Student: What is the target, and where does the binder sit?

Tutor: It is a PAS domain-containing protein from Alphaproteobacteria. The site is a largely hydrophobic face of its strands, bordered by helical residues and polar loops.

Student: The target sequence is: MDLPLPLIPHLVVIDVVGSPMDFRCRFWGTWHVQFHGYDQTNKLVSELDPPPYSELLSQQYKHTIKMREPQLFVQRIPVKRDLWAITELSRFPLSNDGETVTNILSVELPFGDTSEVHEYFSGPD

The starting 66-residue minibinder is: RRRLRARAVLVSDDDDDDDDERRALLVIERLDGTTIYILVRFRRGRLYVYVWDPRAGRFVLVFASQ

Predicted complex (target, then binder):
Amino acid sequence: MDLPLPLIPHLVVIDVVGSPMDFRCRFWGTWHVQFHGYDQTNKLVSELDPPPYSELLSQQYKHTIKMREPQLFVQRIPVKRDLWAITELSRFPLSNDGETVTNILSVELPFGDTSEVHEYFSGPD
Amino acid sequence: RRRLRARAVLVSDDDDDDDDERRALLVIERLDGTTIYILVRFRRGRLYVYVWDPRAGRFVLVFASQ
Repeated sequence: MDLPLPLIPHLVVIDVVGSPMDFRCRFWGTWHVQFHGYDQTNKLVSELDPPPYSELLSQQYKHTIKMREPQLFVQRIPVKRDLWAITELSRFPLSNDGETVTNILSVELPFGDTSEVHEYFSGPD
Repeated sequence: RRRLRARAVLVSDDDDDDDDERRALLVIERLDGTTIYILVRFRRGRLYVYVWDPRAGRFVLVFASQ
């Protein structure tokens, strides 16, 4: 596989599902797997741990659907106890019929060097 | 705005009812001056996601829904 595309590991695709509204992860890029320690493919956002992360993600998805246009979020991610990384997150609402948002594509890109973020999640365990 | 944001540009008109397809180009302009292009297609209710590979000069399929 040719991997000169640093973007592919940073992609997430979700389906908008359910009543009440929830989100199912359909593509969970490998950067995200390394970042969180888990492959979240086919899991519901409402079931993700820890609950603050699940709530933040749900809030951002719902906001993106409400606005119906690309949204940018800037996030601070703990790397170590007193060290933070910053990521820039783009979320794109997608609709197959122009009326209902059926998917959200997200790209999360680290701002600057984030090699330590990877190390934080890839500890001895 | 200064084009340092994410935006979507419609690539093809979905008034074309030959094969029930919608396409959009997603553009992310990074602060370092680089631009990322993602092509999104809905075809027959299925979602396809492509990323532009500037070294190959083509879009590469990343994800396809069932």

How are replacements judged?

Tutor: Each round is compared with the working design, the best so far. All structures and binding outcomes here are computational estimates, not measurements.

Student: What do A6W, V51F and D53Y do to the binder?

Tutor: Together they are predicted to be deleterious. W6 trades target F92 for E88 and S90, F51 keeps target L7, and Y53 loses target L5. Binder V62 also loses target L11 and F27. The larger rings may shift the fit, though none is singled out.

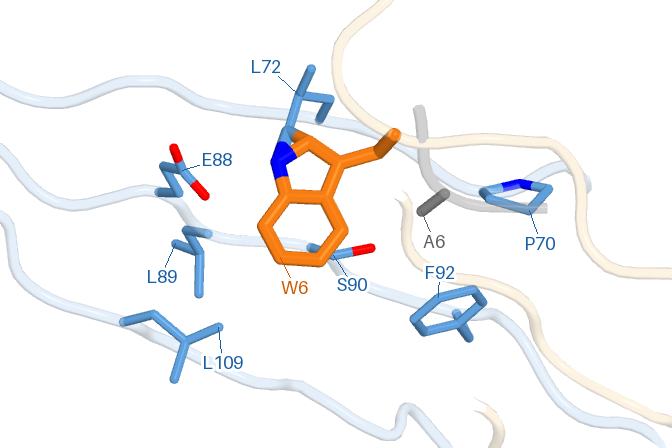
A6W near target L72, E88, S90 and F92, with the old side chain gray, the new one orange and target residues blue. In every panel, a dashed line is a polar contact in that particular model; the text counts only contacts that most of the models share.

Student: How about L26W with V49M?

Tutor: The calculation strongly disfavors them. Originally L26 rests on target F92 and V49 on target L105; afterward, the binder cannot be placed reliably. Crowding is a plausible cause.

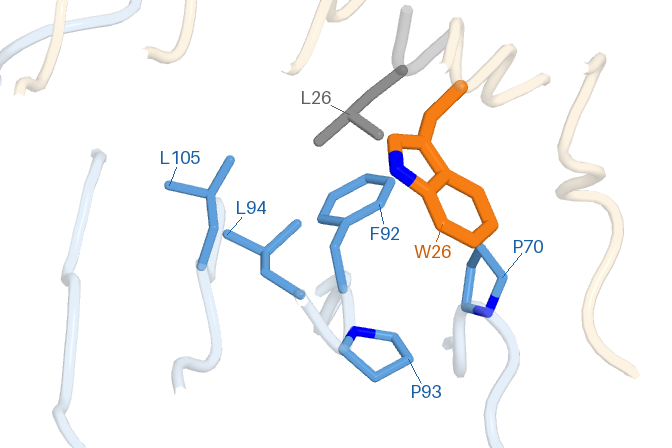
L26W with target F92, L94 and L105.

Student: And V40L alone?

Tutor: It is a far poorer predicted binder. V40 lies against target L94, but leucine yields no dependable model of the complex. It adds just one carbon and moves the branch point, suggesting a tight steric requirement.

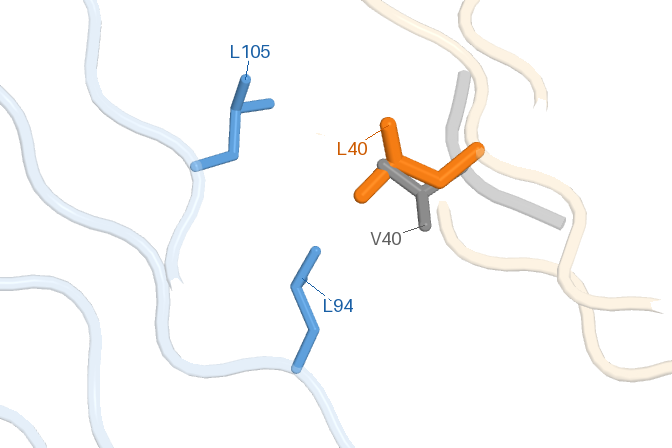
V40L with target L94 and L105.

Student: What does D20N do?

Tutor: It is predicted to be neutral and is not kept. Neither side chain holds a contact with the target from this loop, although binder R5 gains a salt bridge to target E88.

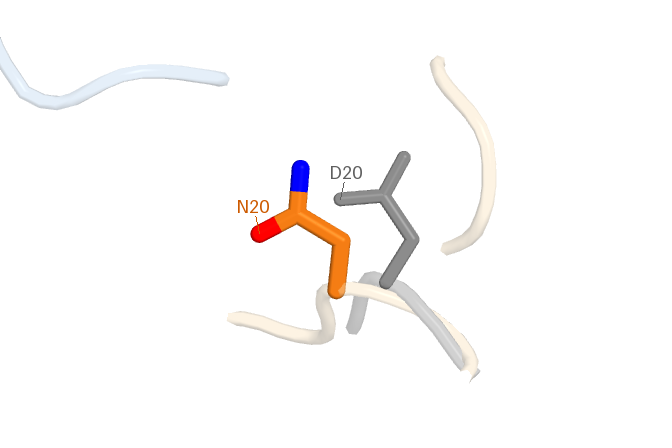
D20N, with no target residue close enough to draw.

Student: What about R5K and I28A?

Tutor: The modelled interaction gets weaker. K5 loses arginine's contact with target L72. I28 spans target S90, F92 and V107, whereas the short alanine reaches only F92. Either loss could matter.

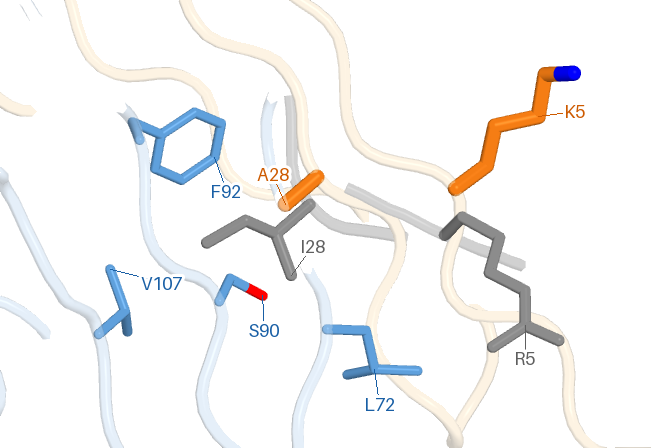
I28A and R5K with target L72, S90, F92 and V107.

Student: How do V62F and F63P fare?

Tutor: They come out far behind in the prediction, with no trustworthy placement. Beforehand, V62 meets target I8, L11 and F27, while F63 covers target V13, R26 and F27. Proline removes both the aromatic ring and a backbone NH, which could disturb the strand, but bulk at 62 may contribute too.

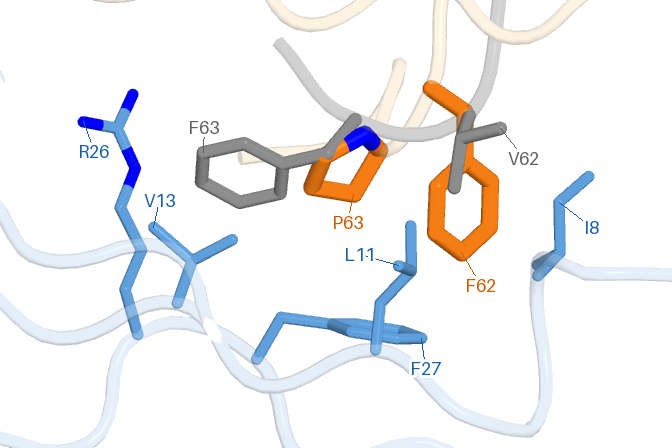
V62F and F63P with target I8, L11, V13, R26 and F27.

Student: And V49Y by itself?

Tutor: It is predicted to be highly deleterious. The valine's fit against target L105 gives way to an uncertain binding arrangement. A large ring with a polar tip probably does not suit this hydrophobic spot.

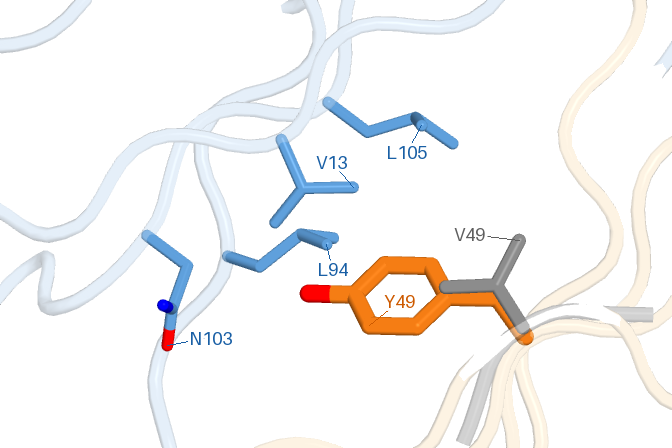
V49Y with target V13, L94, N103 and L105.

Student: What happens with A8M and D32S?

Tutor: The pair is favored by the calculation and enters the working design. A8 only grazes target P70, whereas M8 lies against both P70 and P93. Neither D32 nor S32 makes a lasting contact at this stage, so methionine's nonpolar reach is the likelier explanation, though it is not tested alone.

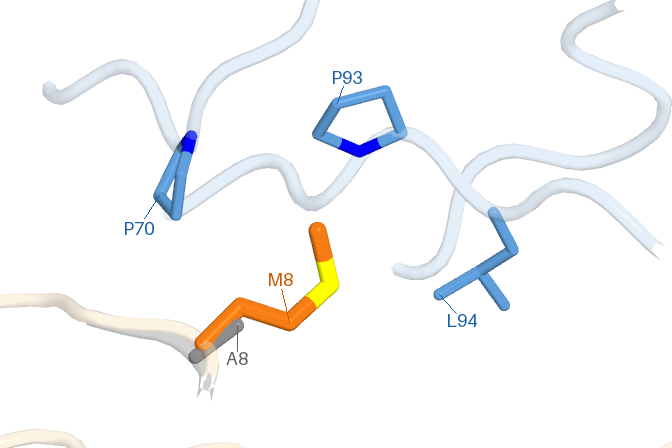
A8M with target P70, P93 and L94.

Student: What if A6P, R7M and I28Y are added?

Tutor: The modelled interaction gets much weaker. P6 exchanges target L72 for P70 and S90, and M7 merely brushes target F92. Y28 hydrogen-bonds to target E88 but leaves F92 and V107. Lost hydrophobic packing, or proline within a strand, may outweigh the new contacts.

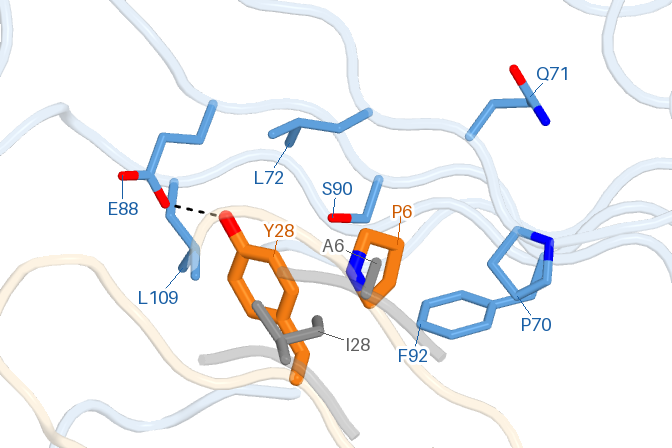
I28Y and A6P with target P70, L72, E88, S90 and F92.

Student: How does L4S do?

Tutor: It is predicted to be beneficial and is carried forward. L4 has no stable partner on the target, while S4 hydrogen-bonds to target E88. A small hydroxyl donor seems well suited to that carboxylate, even though binder A6 loses target L72.

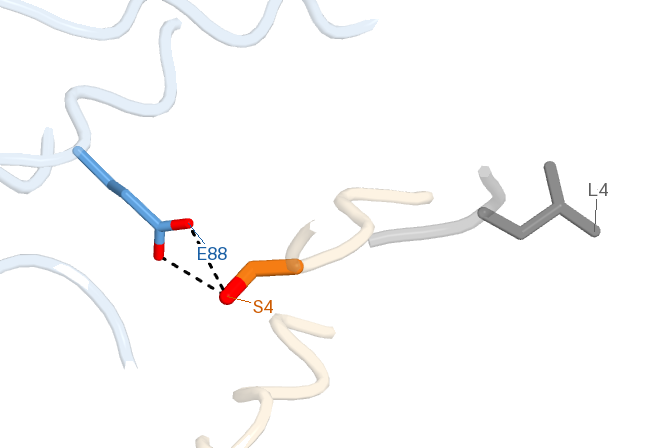
L4S with target E88, the old binder overlaid on the new pose.

Student: And R7Y?

Tutor: The prediction is about level, so R7 stays. Both side chains only skim target P70 and F92, and the ring appears to add little.

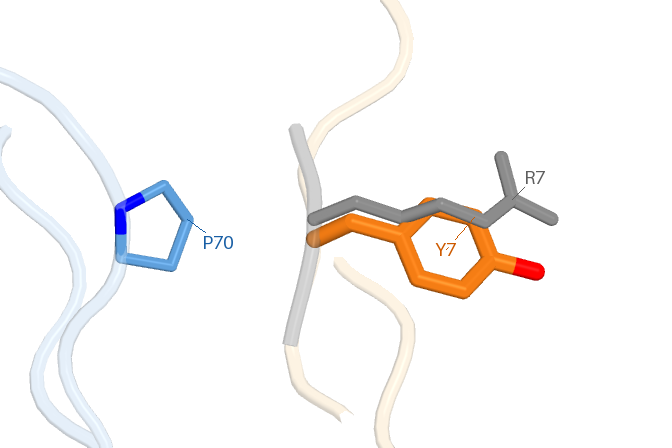
R7Y with target P70.

Student: What comes of R22K, L26F and V62A?

Tutor: They give a poorer predicted binder. K22 loosens arginine's hold on target N96 and D97. F26 keeps target F92 and L94 but loses L105, and A62 keeps target I8 but loses F27. Packing thins in several places, so the cause cannot be assigned to one.

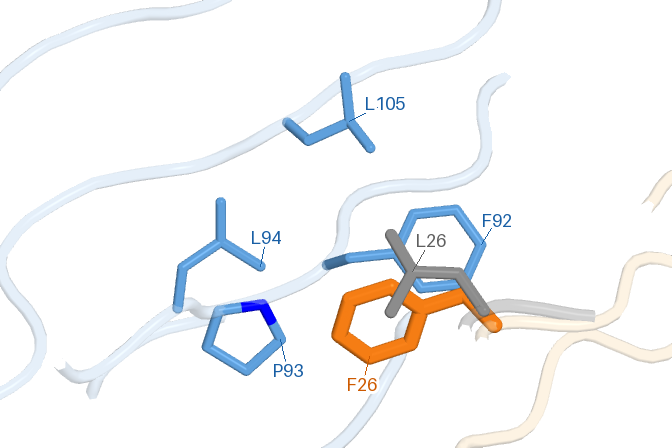
L26F with target F92, L94 and L105.

Student: What about I36V?

Tutor: The modelled interaction is essentially unchanged, and I36 remains. Valine still reaches target L7, so isoleucine's extra carbon looks dispensable.

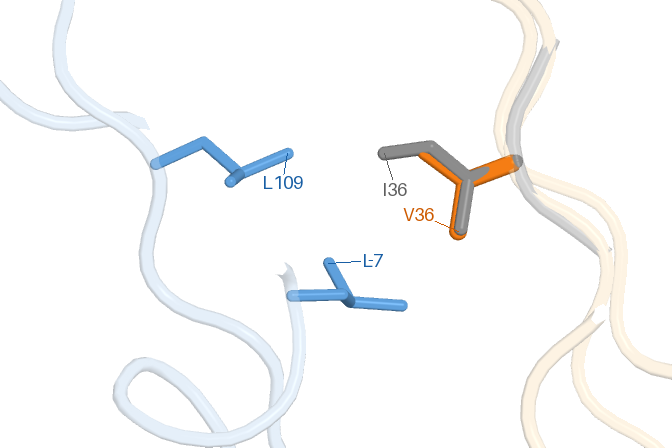
I36V with target L7 and L109.

Student: And S4E with G45N?

Tutor: That round is disfavored by the calculation. N45 makes a hydrogen bond to target N96, which glycine hardly reaches, but E4 forfeits serine's bond to target E88 and may be repelled by its like charge. Binder R30 also loses its bond to the backbone of target P110.

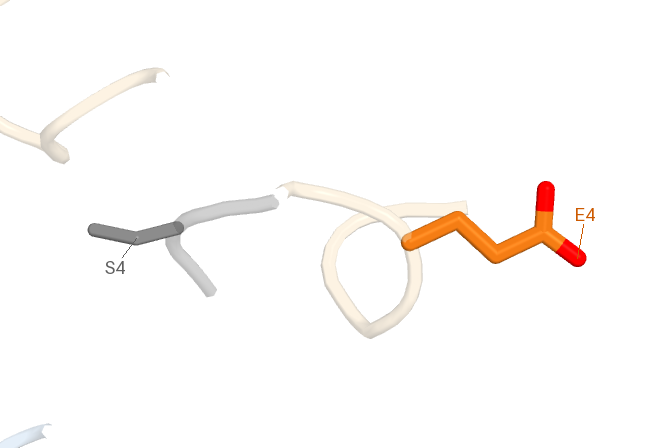
S4E, with the old binder overlaid on the new pose and no target residue near enough to draw.

Student: What happens with R30S, F42L and F63L?

Tutor: They are predicted to be strongly deleterious. S30 gives up arginine's bond to the backbone of target P110 and scarcely reaches target L109. L42 loses target L94, and L63 keeps target F27 but not V13 or R26. Binder S4 also loses its bond to target E88, although binder R5 gains a salt bridge there. The smaller side chains probably cover too little of the site, but their separate effects are unknown.

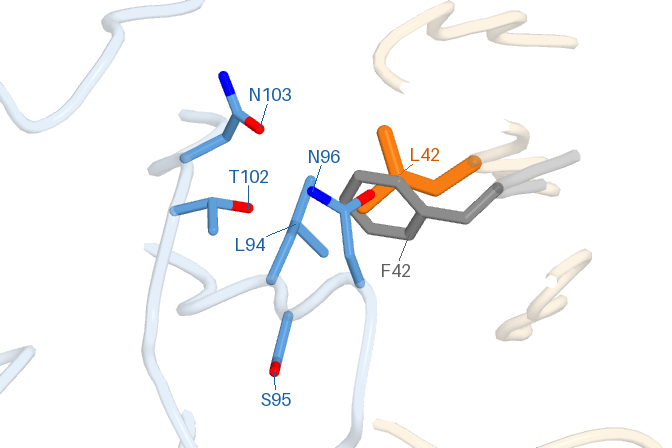
F42L with target L94, S95 and N96.

Student: How do L31P, F42Y and V49I fare?

Tutor: They come out ahead in the prediction and are kept. Y42 preserves phenylalanine's packing against target L94, S95 and N96 and adds hydrogen bonds to T102 and N103, as its hydroxyl allows. I49 still meets target L105, and P31, like leucine, only grazes target G112. Elsewhere, binder R30 gains a salt bridge to target E88, and binder R3 and V51 pick up target V74 and P4, respectively. Tyrosine is an appealing explanation, but the three effects are not separated.

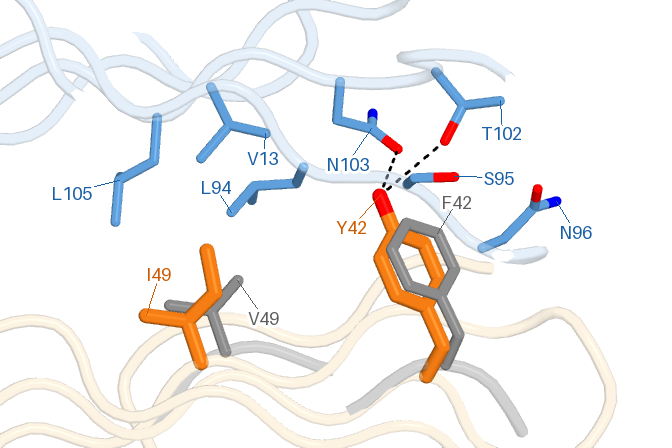
F42Y and V49I with target L94, N96, T102, N103 and L105.

Student: Which design is best overall?

Tutor: The one carrying L4S, A8M, L31P, D32S, F42Y and V49I. It is a far better predicted binder than the start, with a confidently modelled interface in which S32 now hydrogen-bonds to target D113. Its sequence is: RRRSRARMVLVSDDDDDDDDERRALLVIERPSGTTIYILVRYRRGRLYIYVWDPRAGRFVLVFASQ

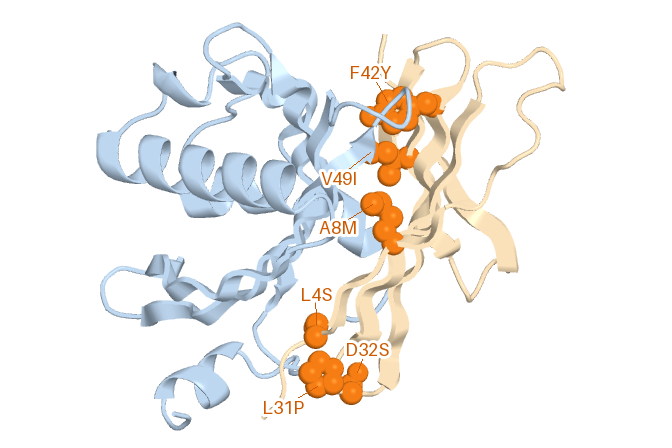
The final complex, with the target pale blue, the binder pale orange and side chains that differ from the start as orange spheres.

Student: So what does this target want from a binder?

Tutor: The predictions favor moderately sized aliphatic side chains at the center: binder L26, I28, I38, V40 and I49 over target F92, L94, L105 and V107. Alongside, isoleucine or valine at 36 serves target L7, V62 meets target I8, and aromatic F63 covers target V13, R26 and F27.

Around the rim, the favored designs have methionine at 8 reaching target P70 and P93, serine at 4 and arginine at 30 pairing with target E88, arginine at 22 beside target N96 and D97, and tyrosine at 42 bonding to target T102 and N103.

The calculations argue most directly against leucine at binder position 40 and tyrosine at 49. Less certainly, because those replacements come in groups, they discourage large rings at 6, 26 and 28, proline in the strands, shrinking 28, 30, 42, 62 or 63, and a negative charge at 4.